# Side-chain replacements in a minibinder against PilZ

The target was the pilus assembly protein PilZ from Sphingomonadaceae.

Target sequence: MAFASEQQQADARRHGRHRIMLAATFFSVHGEANGVLLDVSQGGAMLSASPPPPVGCRLLLERQNLEIPGIVRWVEGNRFGVQFEEPLSEPIVMALVSKGSQHNAN

Starting binder sequence: VSERDARHVVFLTRVAAKDGGGEPQLSRRNWEALLRGMREYLASPEGGYSPEEARRMTPDQLQAAVLRLIQ

Computed backbone of the complex, before any changes:
Amino acid sequence: MAFASEQQQADARRHGRHRIMLAATFFSVHGEANGVLLDVSQGGAMLSASPPPPVGCRLLLERQNLEIPGIVRWVEGNRFGVQFEEPLSEPIVMALVSKGSQHNAN
Amino acid sequence: VSERDARHVVFLTRVAAKDGGGEPQLSRRNWEALLRGMREYLASPEGGYSPEEARRMTPDQLQAAVLRLIQ
């Protein structure tokens, strides 16, 4: 499914959403898993993973030495939406979408 | 215990408390790993327990002690 139109992507940029394709991990009661961060705003994120975590799963989104708690609100195919427990500051959003290395090897 | 491992232990302990404690929806392997993490956390500077104290604690004692520290 080609699920974000070019107009929807442009609308997301105008509203402080960042359309990206960046590696991330997330940690939950199911353990640590790899995913791809596709969209970030101050209130939440969209990711893909195989398998995705179930709706209602509490997780830590991990990238760039950041660990951000959230809850899975929806799952569609391999994609899932996370609502952050607390809205992020804009500097934190920008740190998440930075293309700097994921150098935290621990 | 790395800072990241400590945050994972704290996170999982809170999730388990919301599920009524004990062995939540974790697999046995992941539950055993969490118990090891709790002992390490409590024996770290943040926890303030000795390694001997942490080794002797039951699962219920570990959960209670971690919850006291993070509240």

All structures and effects on binding were predicted by computer rather than measured.

## Helix 1 opposite the target's Phe27 and glutamates

The first step changed the binder's Leu12 to Phe, and the variant was predicted to bind worse than the starting sequence, which remained the working design. Leu12, in helix 1, had rested against the target's Phe27 and Val29. The variant could not be placed reliably on the target, so its contacts were unknown, but a rigid ring may have fitted this hydrophobic spot less well than leucine.

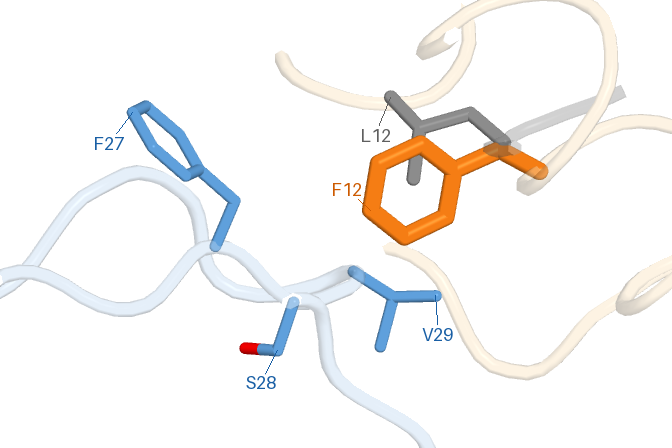
Leu12 to Phe, with the old side chain in gray, the new one in orange, and the target's Phe27, Ser28 and Val29 in blue. Throughout, dashed lines are the polar contacts of just the one model drawn; a bond that most other predictions lack is treated as absent in the text.

Changing His8 to Met, a turn earlier in the same helix, was disfavored by the calculation. His8 had lain against the target's Phe27 while forming a hydrogen bond to its Glu62. No dependable binding arrangement emerged, but methionine's side chain cannot donate that bond, a plausible reason for the loss.

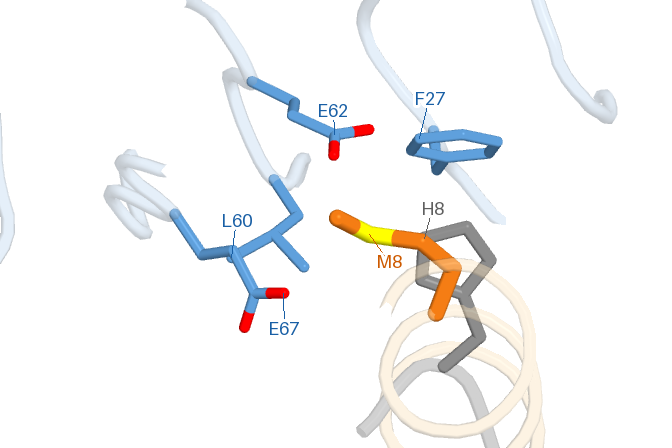
His8 to Met, near the target's Phe27, Leu60, Glu62 and Glu67.

Next, Leu12 to Trp was predicted to destabilize the complex. The variant's position was uncertain. As with phenylalanine, a large aromatic group may have been awkward to accommodate beside the target's Phe27 and Val29.

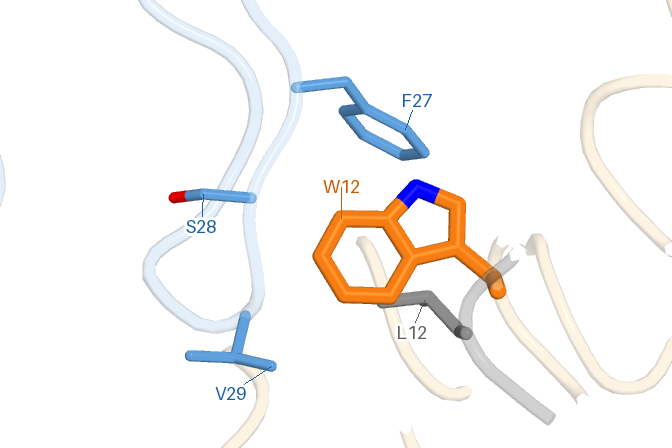
Leu12 to Trp, beside the target's Phe27, Ser28 and Val29.

Arg4 to Ala, near the beginning of helix 1, was predicted to be damaging. The positively charged arginine had formed salt bridges with the target's Glu32 and Glu62. Alanine has neither the charge nor the reach to do so, which probably explained the result, although the new complex was too uncertain to inspect.

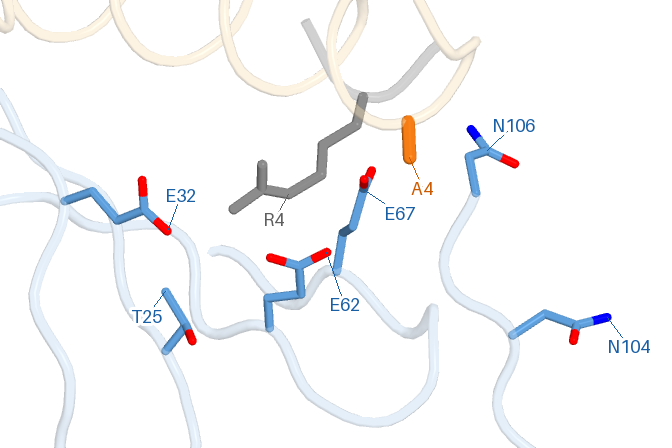
Arg4 to Ala, with target residues including Glu32, Glu62 and Glu67.

One step combined His8 to Phe with Leu12 to His, and the calculation disfavored the pair. Both original residues had touched the target's Phe27. Phenylalanine kept a ring at position 8 but offered no hydrogen bond to the target's Glu62, while histidine made position 12 more polar. With no trustworthy structure and simultaneous replacements, the blame could not be divided.

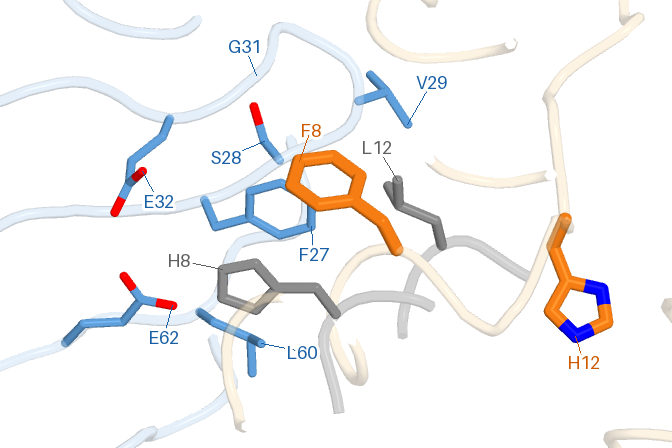
His8 to Phe and Leu12 to His, laid onto the earlier design's pose near the target's Phe27, Val29 and Glu62.

With His8 to Tyr, the binder was predicted to bind worse. Tyrosine can donate a hydrogen bond, but its hydroxyl lies farther from the backbone than histidine's nitrogens and may have been badly placed for the target's Glu62. The modelled geometry was not firm enough to check this, and the working design was still the starting sequence.

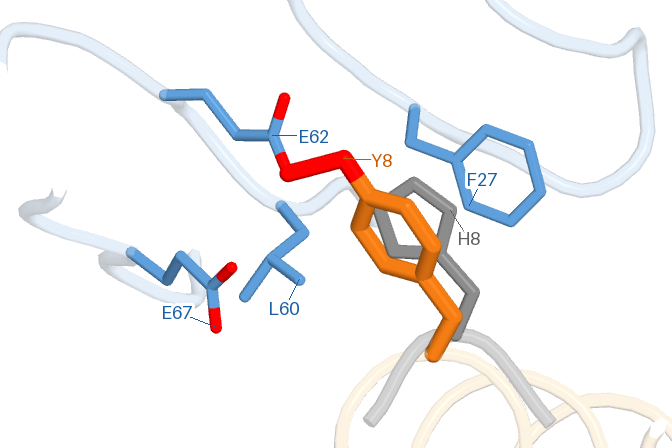
His8 to Tyr, near the target's Phe27, Leu60, Glu62 and Glu67.

## Around the target's Val29 and along helix 1

Leu26 to Met, in the loop after the binder's helix 1, was predicted to stabilize the complex and entered the working design. Both side chains leaned on the target's Val29, so the contacts alone did not explain the gain. The flexible, unbranched methionine may have settled more comfortably against the valine.

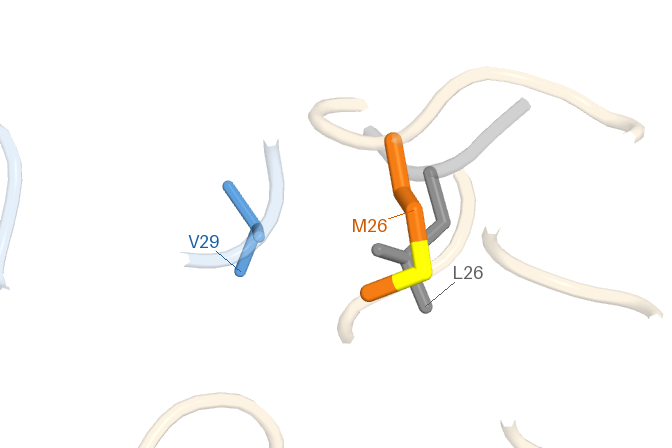
Leu26 to Met, next to the target's Val29.

The same exchange in helix 1, Leu12 to Met, was predicted to be damaging and was set aside. Methionine kept the contacts with the target's Phe27 and Val29 and also reached Ser28, so touching more of the target was no guarantee of improvement. Leucine's compact, branched shape seemed to suit this site better than either a ring or a longer chain.

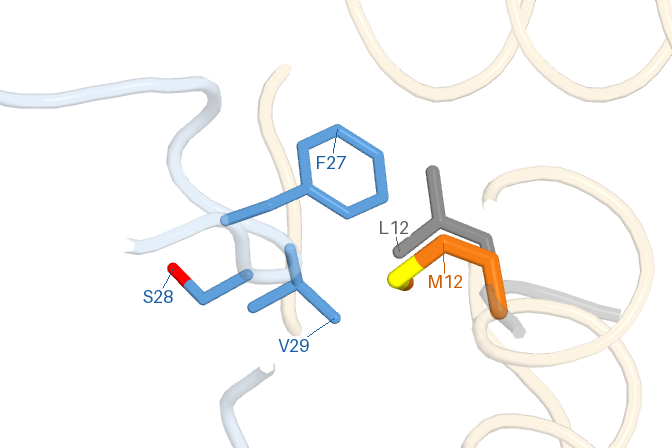
Leu12 to Met, beside the target's Phe27, Ser28 and Val29.

A variant carrying Arg7 to Lys and His8 to Tyr was predicted to bind far worse than the working design. Arg7, in helix 1, had lain along the target's Glu67 and formed a salt bridge with it. Lysine retained the charge but not arginine's broad, flat end group. Its own effect remained unclear, since the variant had no reliable placement and Tyr8 had already been disfavored alone.

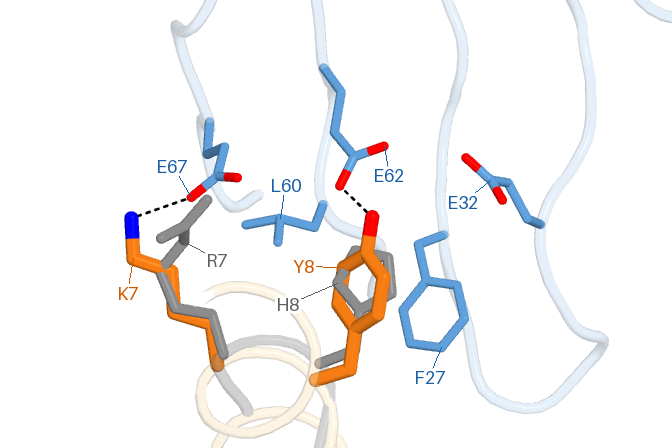
Arg7 to Lys and His8 to Tyr, with the target's Phe27, Glu32, Glu62 and Glu67.

Together, Arg4 to His and Leu12 to Trp were predicted to destabilize the complex greatly. Histidine is shorter than arginine and usually neutral, making it a likely poor partner for the target's Glu32 and Glu62, and tryptophan had been disfavored at position 12 before. Both may have contributed, but the calculation gave no clear picture of the new contacts.

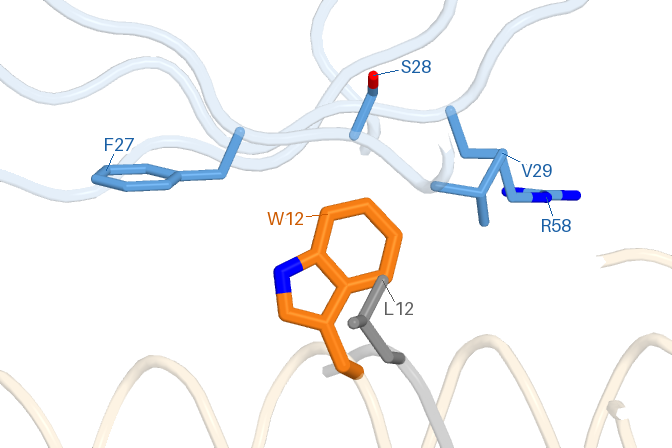
Leu12 to Trp, one of the paired replacements, near the target's Phe27, Ser28, Val29 and Arg58.

Pairing Met26 to Leu with Asn30 to Met was disfavored, leaving the working design unchanged. Leu26 still touched the target's Val29. In the binder's helix 2, Asn30 had made hydrogen bonds to the backbone of the target's Val29 and His30, whereas Met30 simply rested against Gly31. Losing those polar bonds may have mattered, but undoing the favorable Met26 could also have accounted for the result.

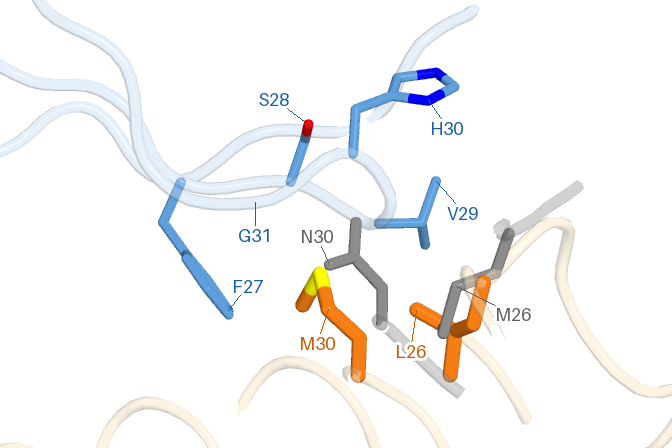
Met26 to Leu and Asn30 to Met, alongside the target's segment from Phe27 through Gly31.

## Near the target's Arg58 and the binder's loop

Lys18 to Ile in helix 1, combined with Gly22 to Leu in the loop, was predicted to be highly advantageous, and both joined the working design. Lys18 had held its positive charge near the target's equally positive Arg58, whereas isoleucine packed against that side chain without repulsion. Gly22 had made no lasting contact, and Leu22 only grazed the target's Val29. Elsewhere, the binder's Asp19 came against the target's Arg58 and its Gln25 against Val29, while its Asn30 lost the hydrogen bond to the Val29 backbone. This step alone could not show which replacement mattered.

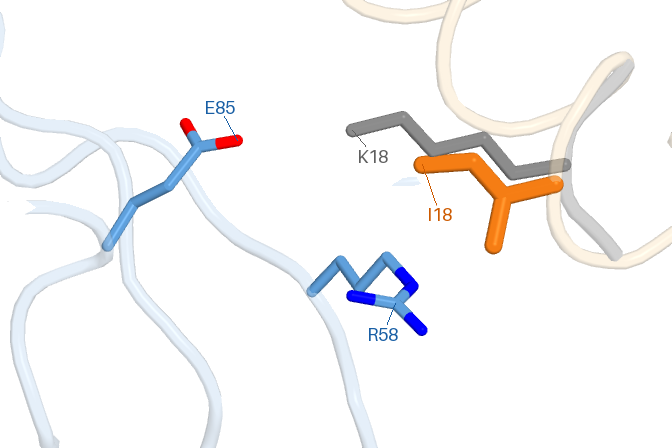
Lys18 to Ile, one of the paired replacements, with the target's Arg58 and Glu85.

The reversal Ile18 to Lys, with Leu22 retained, was predicted to be tolerated, with essentially no change, and the working design kept Ile18. Lysine again sat near the target's Arg58, but also formed a salt bridge with Glu85 that may have offset the repulsion. By inference, Leu22 supplied most of the preceding gain despite its marginal contact. Glycine is unusually flexible, so replacing it may have steadied the loop.

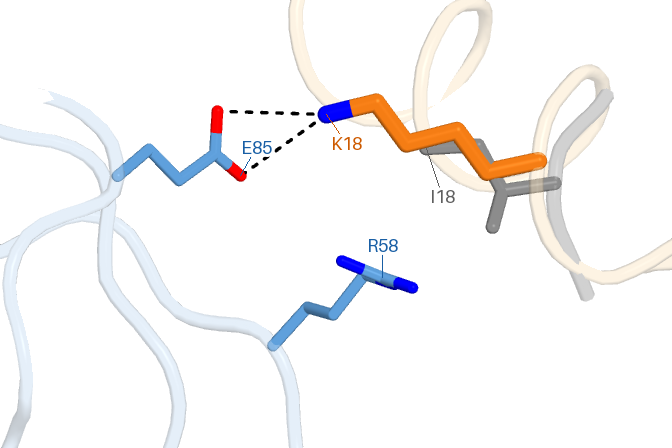
Ile18 to Lys, with the target's Arg58 and Glu85.

## Outside the contact surface

At the binder's amino terminus, Val1 to Met was favored by the calculation and carried forward. Neither residue touched the target consistently, so the contacts offered no explanation.

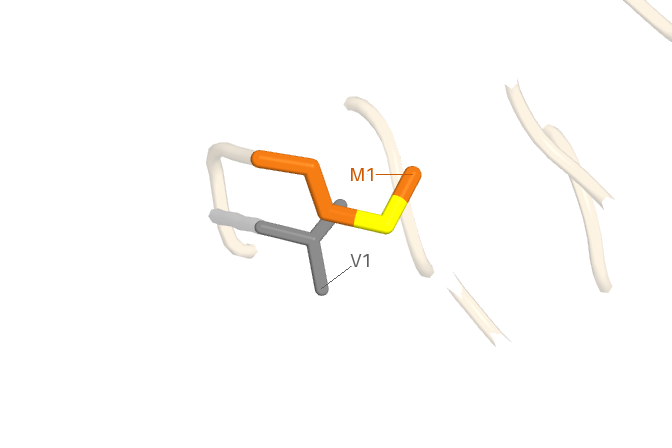
Val1 to Met, with no target residue close enough to be drawn.

After Leu34 to Tyr in helix 2, the binder was predicted to bind better and became the working design. Again, neither side chain made a persistent contact with the target. An effect on the binder's own fold was possible but unproven.

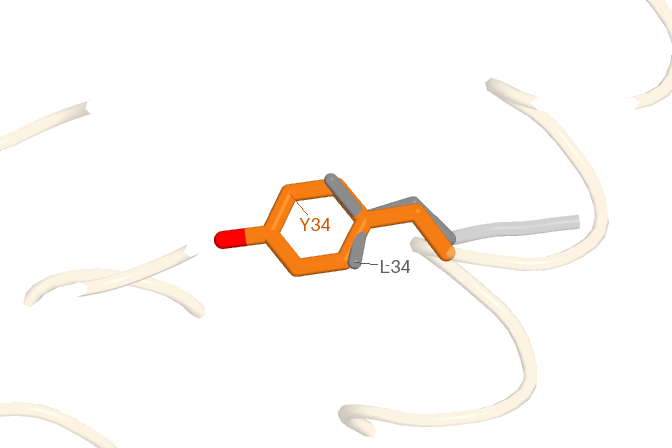
Leu34 to Tyr, with no target residue near enough to appear.

## Contacts with the target's Glu62 and Val29

Combining His8 to Ala with Met26 to Ile was predicted to be severely damaging, and neither was kept. Ala8 still touched the target's Phe27 but lost histidine's hydrogen bond to Glu62 and its contact with Glu32. Ile26 stayed against the target's Val29, and the binder's Asn30 regained its hydrogen bond to that residue's backbone. The lost contacts and earlier steps made position 8 the likelier cause, although a cost from isoleucine could not be excluded.

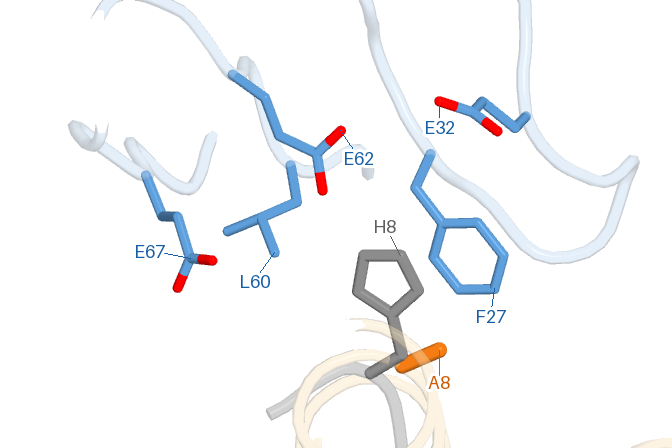
His8 to Ala, one of the paired replacements, near the target's Phe27, Glu32 and Glu62.

## The interface as a whole

The best design of the series differed from the start by Val1 to Met, Lys18 to Ile, Gly22 to Leu, Leu26 to Met and Leu34 to Tyr. It was predicted to bind far better than the start, with a confidently modelled interface.

Final binder sequence: MSERDARHVVFLTRVAAIDGGLEPQMSRRNWEAYLRGMREYLASPEGGYSPEEARRMTPDQLQAAVLRLIQ

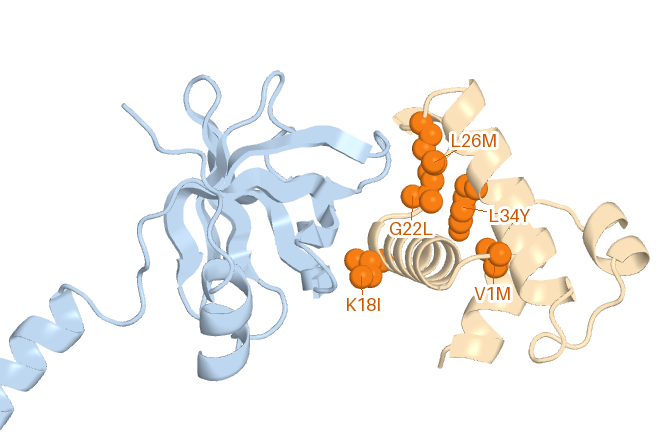
The whole final complex, with the target in pale blue, the binder in pale orange, and side chains that differ from the start as orange spheres.

The predictions favored a helix that met the target's glutamates with polar groups and its neighboring hydrophobic surface with nonpolar ones. On the binder, this meant long, positive side chains: Arg4 for the target's Glu32 and Glu62, and Arg7 for Glu67. Position 8 was best served by histidine, a compact ring that touched the target's Phe27 and Glu32 while bonding to Glu62, and position 12 by leucine against Phe27 and Val29. The binder's Phe11 covered the target's Phe27, Arg58, Leu59 and Leu60, while its Val15 and Asp19 lay against Arg58, the aspartate adding a salt bridge; these three were never varied. Position 18 accepted isoleucine or lysine.

Beyond helix 1, the calculation favored methionine at binder position 26 against the target's Val29 and, by inference, leucine over glycine at 22. The binder's Gln25 also touched Val29, and its Asn30 bonded to the backbone of the target's His30. Met1 and Tyr34 were favored in the binder without any steady contact. The predictions argued against short, uncharged residues at position 4, against every alternative tried for His8, and against rings or methionine in place of Leu12.